# Designing a minibinder for a SnoaL-like polyketide cyclase

The target is a SnoaL-like polyketide cyclase from an unclassified Mycobacterium.

Target sequence: MVSQVVLVVLDEYYAVMNRHDIGGIADVVTDDVIVHDDLFVDHIIRGSGEFRAAFEDLWKAVPDLRFTEMHDPFLADGAPRCAVHGRMTGTLVSEFSTFGWTRVGGSVDVEYMAVYEVAVDRISYIRLCLNPTIAAAQVGDPELKTRQINAA

Starting binder: MKINDKKAQLLEIFREMIRKNIKANMKLFSKNGKELNPPQLEIFIEELKKQVEEYLELFREFAGDDGDEDVEEIIIEILLEL

All structures and effects described here are computed predictions of the binding interface, not measurements.

## Step 1: F62K

Binder F62, in helix 2, packs against target F74, L75, A76, C82 and A83, and makes a backbone hydrogen bond with R81. What happens with lysine here?

Result: Predicted binding is greatly reduced, and the binder can no longer be placed with confidence. A charged side chain probably fits poorly in this largely nonpolar patch. The starting design remains the parent, the best design so far.

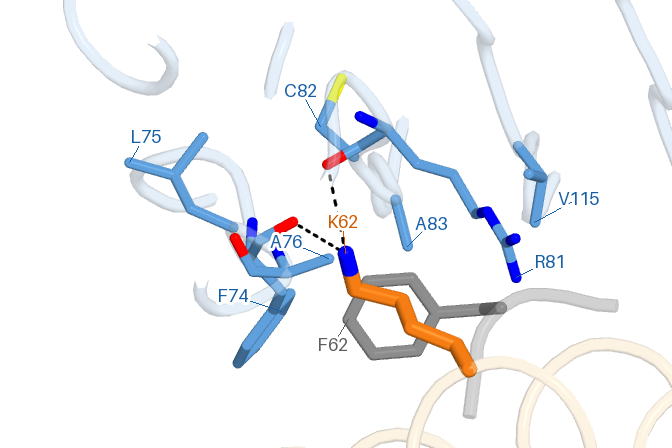
F62K beside target F74, L75, A76 and A83, with the old side chain gray, the new one orange and target residues blue. Only one of the repeated predictions is pictured each time, with dashes for its possible hydrogen bonds; some don't hold up in repeat predictions, and the text doesn't count them.

## Step 2: P39G

Binder P39, in helix 2, has no consistent contact with the target. Does trading rigid proline for flexible glycine matter?

Result: The mutation is predicted to be harmless, and the parent stays. Glycine makes no consistent contact either, which probably explains the indifference.

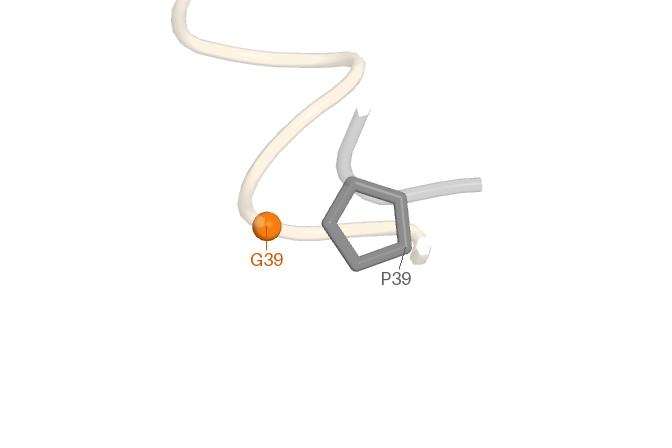
P39G, with no target residue near enough to show.

## Step 3: N25K

In helix 1, binder N25 rests against target T133 and hydrogen-bonds to it. How does a longer, positive side chain fare?

Result: Predicted binding is essentially unchanged, so N25 stays. Lysine preserves both interactions but approaches the like charge of target K145. Elsewhere, gains such as a salt bridge from binder E57 to target R127 may offset some lost packing.

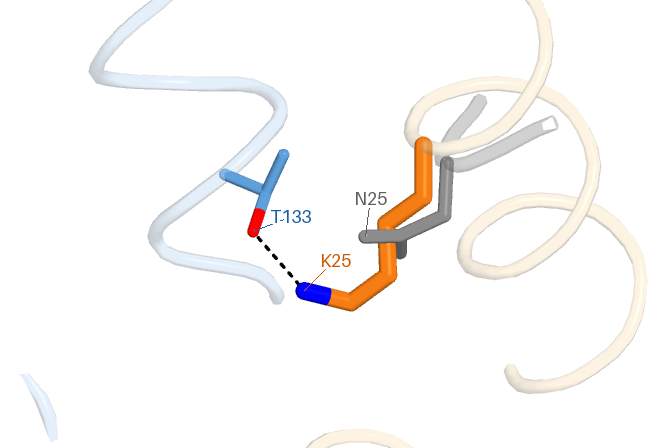
N25K beside target T133.

## Step 4: N25H

Can histidine take over the packing and hydrogen bond between binder N25 and target T133?

Result: The calculation has no clear preference, and the parent stands. Histidine keeps both interactions, suggesting that this site accepts various side chains able to form hydrogen bonds.

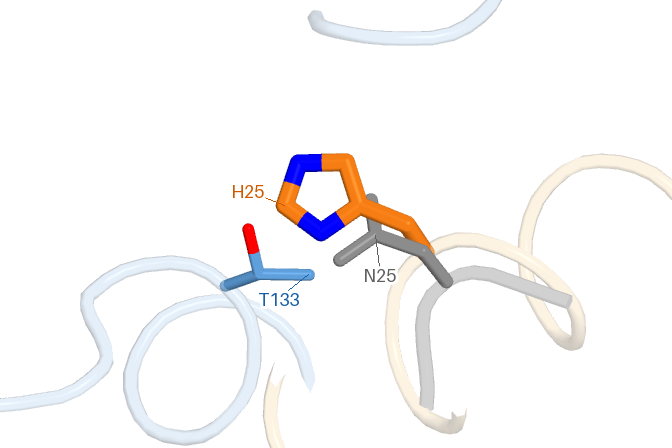
N25H beside target T133.

## Step 5: Q51N

Binder Q51, in helix 2, only grazes target T133. What does shortening it by one carbon do?

Result: Predicted binding stays about level, and Q51 is retained. Asparagine brushes target L130, N131 and P132, apparently too lightly to matter, while packing elsewhere shows both gains and losses.

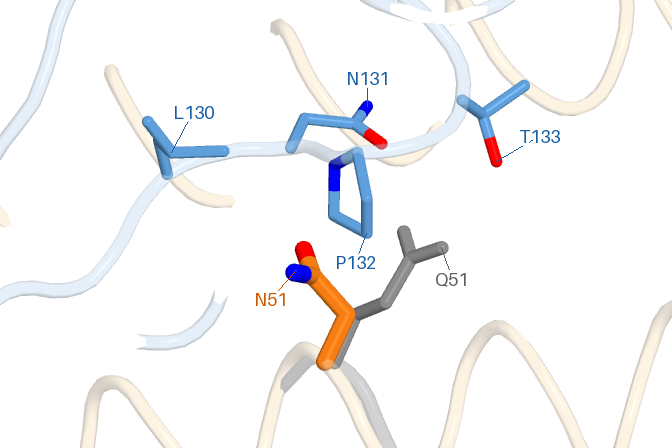
Q51N near target L130, N131, P132 and T133.

## Step 6: F62Q

Glutamine is polar but uncharged. How does it do in place of binder F62, against the target patch around F74 and A83?

Result: The mutation is strongly disfavored by the calculation and is dropped. As with lysine, no reliable binding arrangement emerges. Charge alone therefore seems insufficient to explain step 1; losing the large nonpolar ring is the likelier common cause.

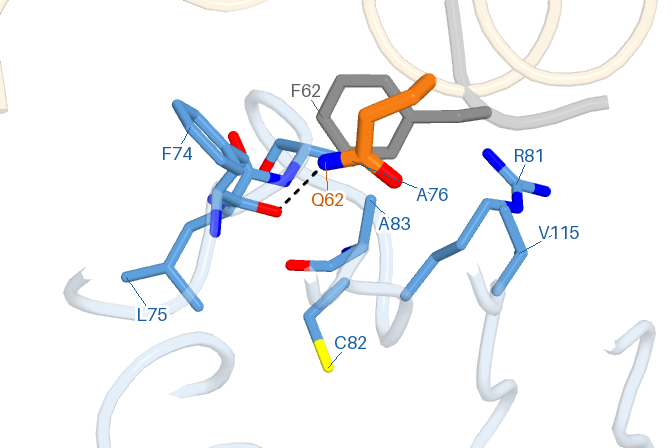
F62Q beside target F74, L75, A76 and A83.

## Step 7: I3W

Binder I3, early in helix 1, lies against target D77. What follows from putting tryptophan there?

Result: Predicted binding is improved, and the I3W design becomes the parent. Tryptophan contacts target A76 as well as D77, its broad ring plausibly covering more of that loop. Farther away, binder I43 gains packing against target I149.

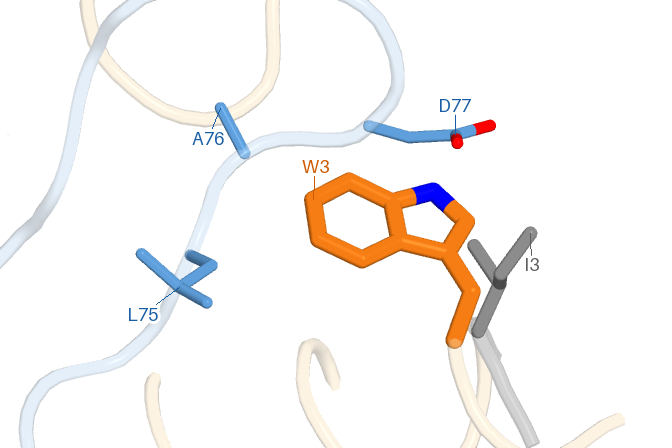
I3W beside target L75, A76 and D77.

## Step 8: K6V

Binder K6, in helix 1, makes only glancing contact with target F74. How does a small hydrophobic residue compare?

Result: The swap is predicted to be neutral and is not kept. Valine does pack against F74, but an added contact need not improve the interface as a whole.

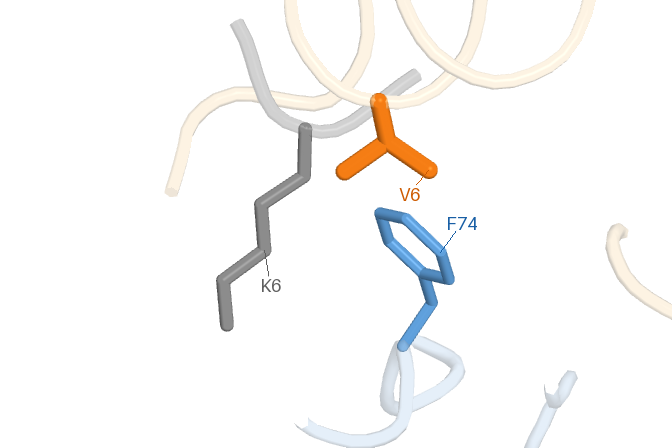
K6V beside target F74.

## Step 9: E47D

In helix 2, binder E47 forms a salt bridge with target K145. Does the length of the acid matter?

Result: Predicted binding hardly moves, and the parent is retained. Aspartate still reaches K145, so the charge pair seems to tolerate either length, although binder F44 loses its packing on target I149.

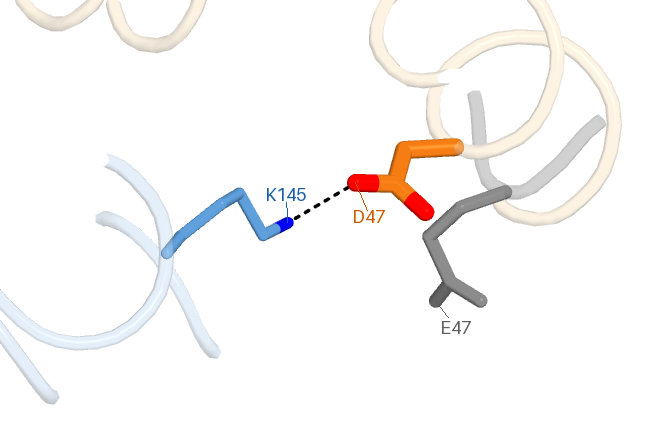
E47D beside target K145.

## Step 10: E57L

Binder E57, also in helix 2, lies along target R127. What if leucine replaces this acid?

Result: The mutation is expected neither to help nor to hurt, and E57 stays. Leucine packs on R127 too, so the charge appears dispensable. New polar contacts elsewhere, including a salt bridge from binder K6 to target D77, bring no net predicted gain.

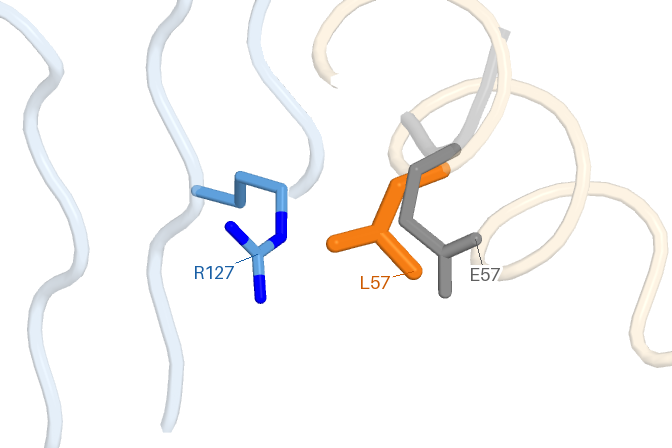
E57L beside target R127.

## Step 11: L10V

Binder L10, in helix 1, sits against the hydrophobic target residues F74, A83 and M113. What is the effect of the smaller valine?

Result: The calculation favors it, making I3W/L10V the parent. Valine keeps only the F74 contact, so the contacts alone do not explain the gain. Perhaps a smaller side chain lets the helix settle more comfortably.

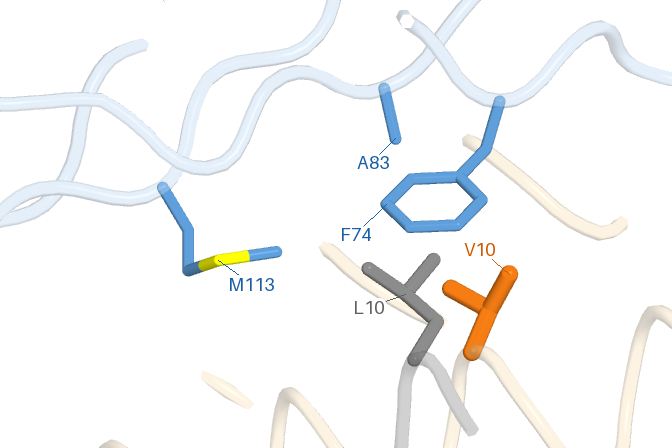
L10V near target F74, A83 and M113.

## Step 12: E61D

Binder E61, in helix 2, packs against and hydrogen-bonds to target Y125, forms a salt bridge with R127, and has a backbone hydrogen bond with R81. How does the shorter aspartate fare?

Result: Predicted binding is sharply reduced, and the mutation is discarded. Only the R81 bond survives. Binder E57 also loses a salt bridge to target R127, and binder K6 a hydrogen bond to the backbone of target L75. The charge is the same, so reach is probably what is missing.

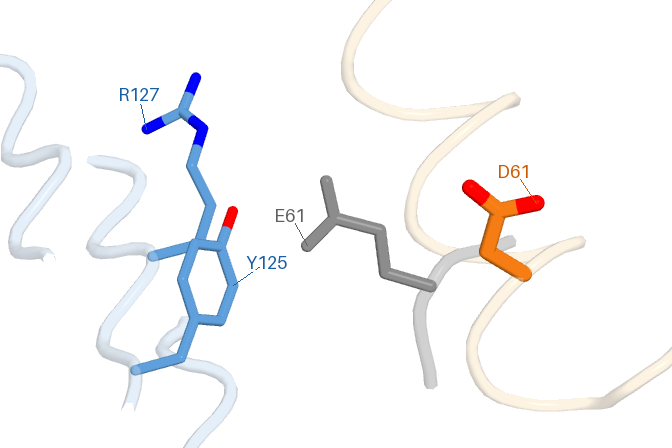
E61D near target Y125 and R127.

## Step 13: A63M

Binder A63, in helix 2, scarcely meets target R81. What does the longer methionine do here?

Result: It is predicted to be harmful, so alanine stays. Methionine likewise only skims R81, and contacts even appear elsewhere, including a salt bridge from binder K31 to target E143. These changes leave the decline unexplained.

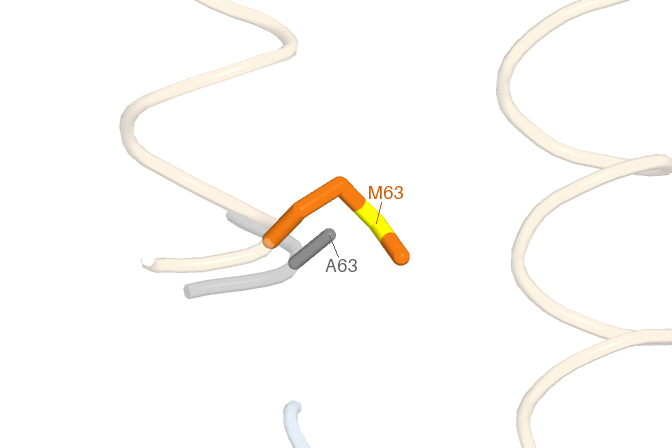
A63M, with no target residue close enough to draw.

## Step 14: F62V

Valine is nonpolar like binder F62, but smaller. How does it serve against target F74, L75, A76, C82 and A83?

Result: The mutation is expected to hurt badly and is set aside. Valine reaches only A83, the backbone bond with target R81 disappears, and binder W3 loses contact with target D77. Together with lysine and glutamine, this suggests that the site needs both bulk and nonpolar character.

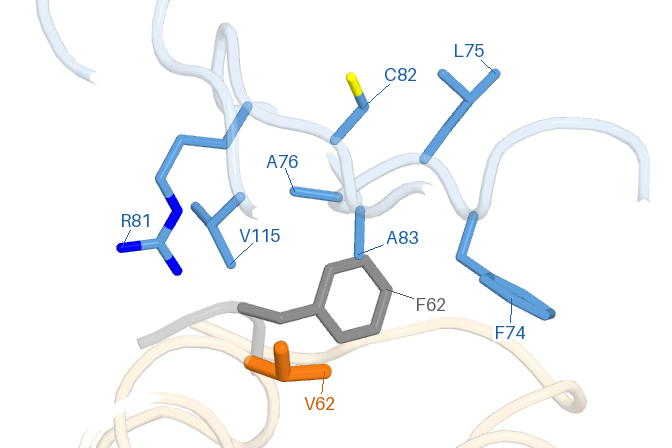
F62V near target F74, L75, A76 and A83.

## Step 15: Q51M

In the current parent, binder Q51 just brushes target N131. What about methionine, similar in size but nonpolar?

Result: The mutation is predicted to be helpful, and I3W/L10V/Q51M becomes the parent. Methionine also touches N131 only lightly, so no new contact accounts for the gain. Since asparagine was neutral in an earlier parent, removing the polar amide may be what counts.

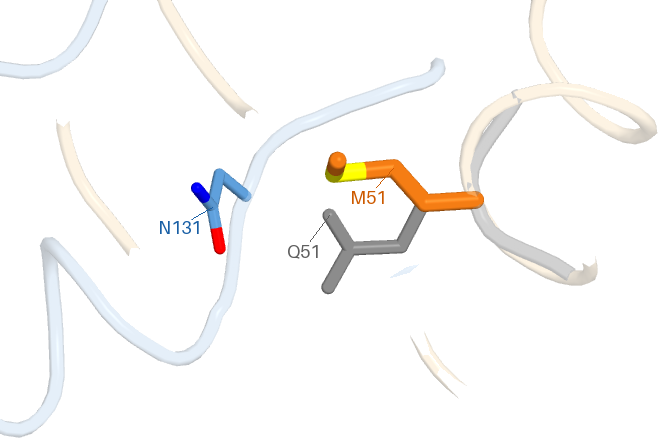
Q51M near target N131.

## Step 16: I43Q

Binder I43, in helix 2, packs against target I149 and A152. How does polar glutamine compare?

Result: Predicted binding is about the same, and I43 remains. Glutamine merely grazes target Q148, I149 and A152, and binder F29 loses its packing on target T146. These contacts seem to contribute little.

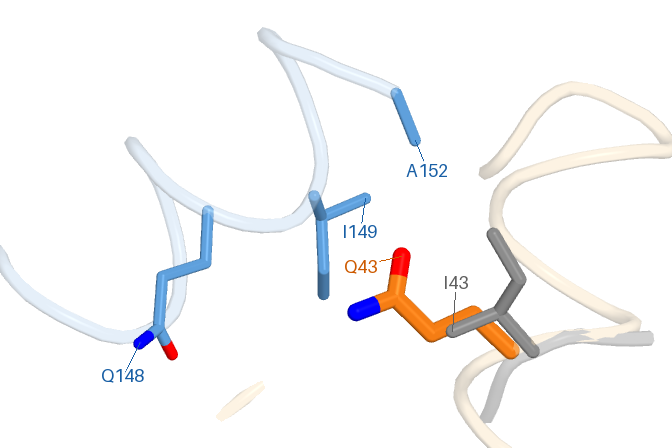
I43Q near target Q148, I149 and A152.

## What this target wants from a binder

The best design carries I3W/L10V/Q51M. Its predicted binding is greatly improved over the start, and its interface is modelled with confidence.

Final binder: MKWNDKKAQVLEIFREMIRKNIKANMKLFSKNGKELNPPQLEIFIEELKKMVEEYLELFREFAGDDGDEDVEEIIIEILLEL

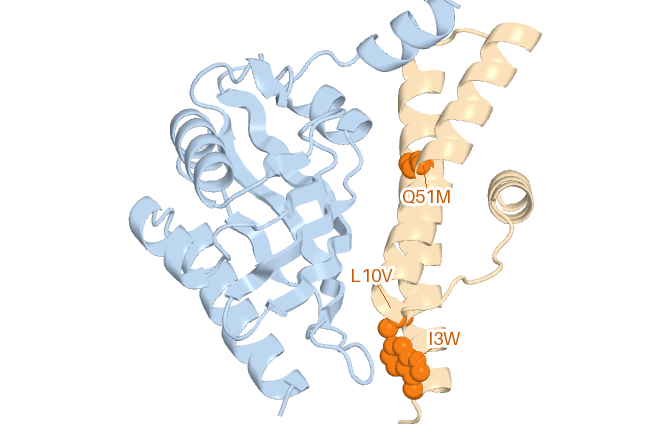
The final complex, with the target pale blue, the binder pale orange and the side chains that differ from the start as orange spheres.

The predictions favor two anchors in binder helix 2. Position 62 needs a large nonpolar side chain, here phenylalanine, against target F74, L75, A76, C82 and A83. Position 61 needs an acid with glutamate's reach to engage target Y125 and R127. Nearby, binder I13, F14, M17, Y55 and L58 pack around target M113, and binder K20 pairs with target E111, though these positions are untested.

The calculation also prefers tryptophan at binder position 3 over the target's A76 and D77 loop, compact valine at 10 against target F74, and methionine at 51. Binder positions 6, 25, 39, 43, 47 and 57 tolerate the substitutions tried, with every variant at 25 keeping a hydrogen bond and the one at 47 keeping its salt bridge.

For predicted binding, the changes to avoid are making binder F62 small, polar or charged, shortening E61, and enlarging A63 to methionine.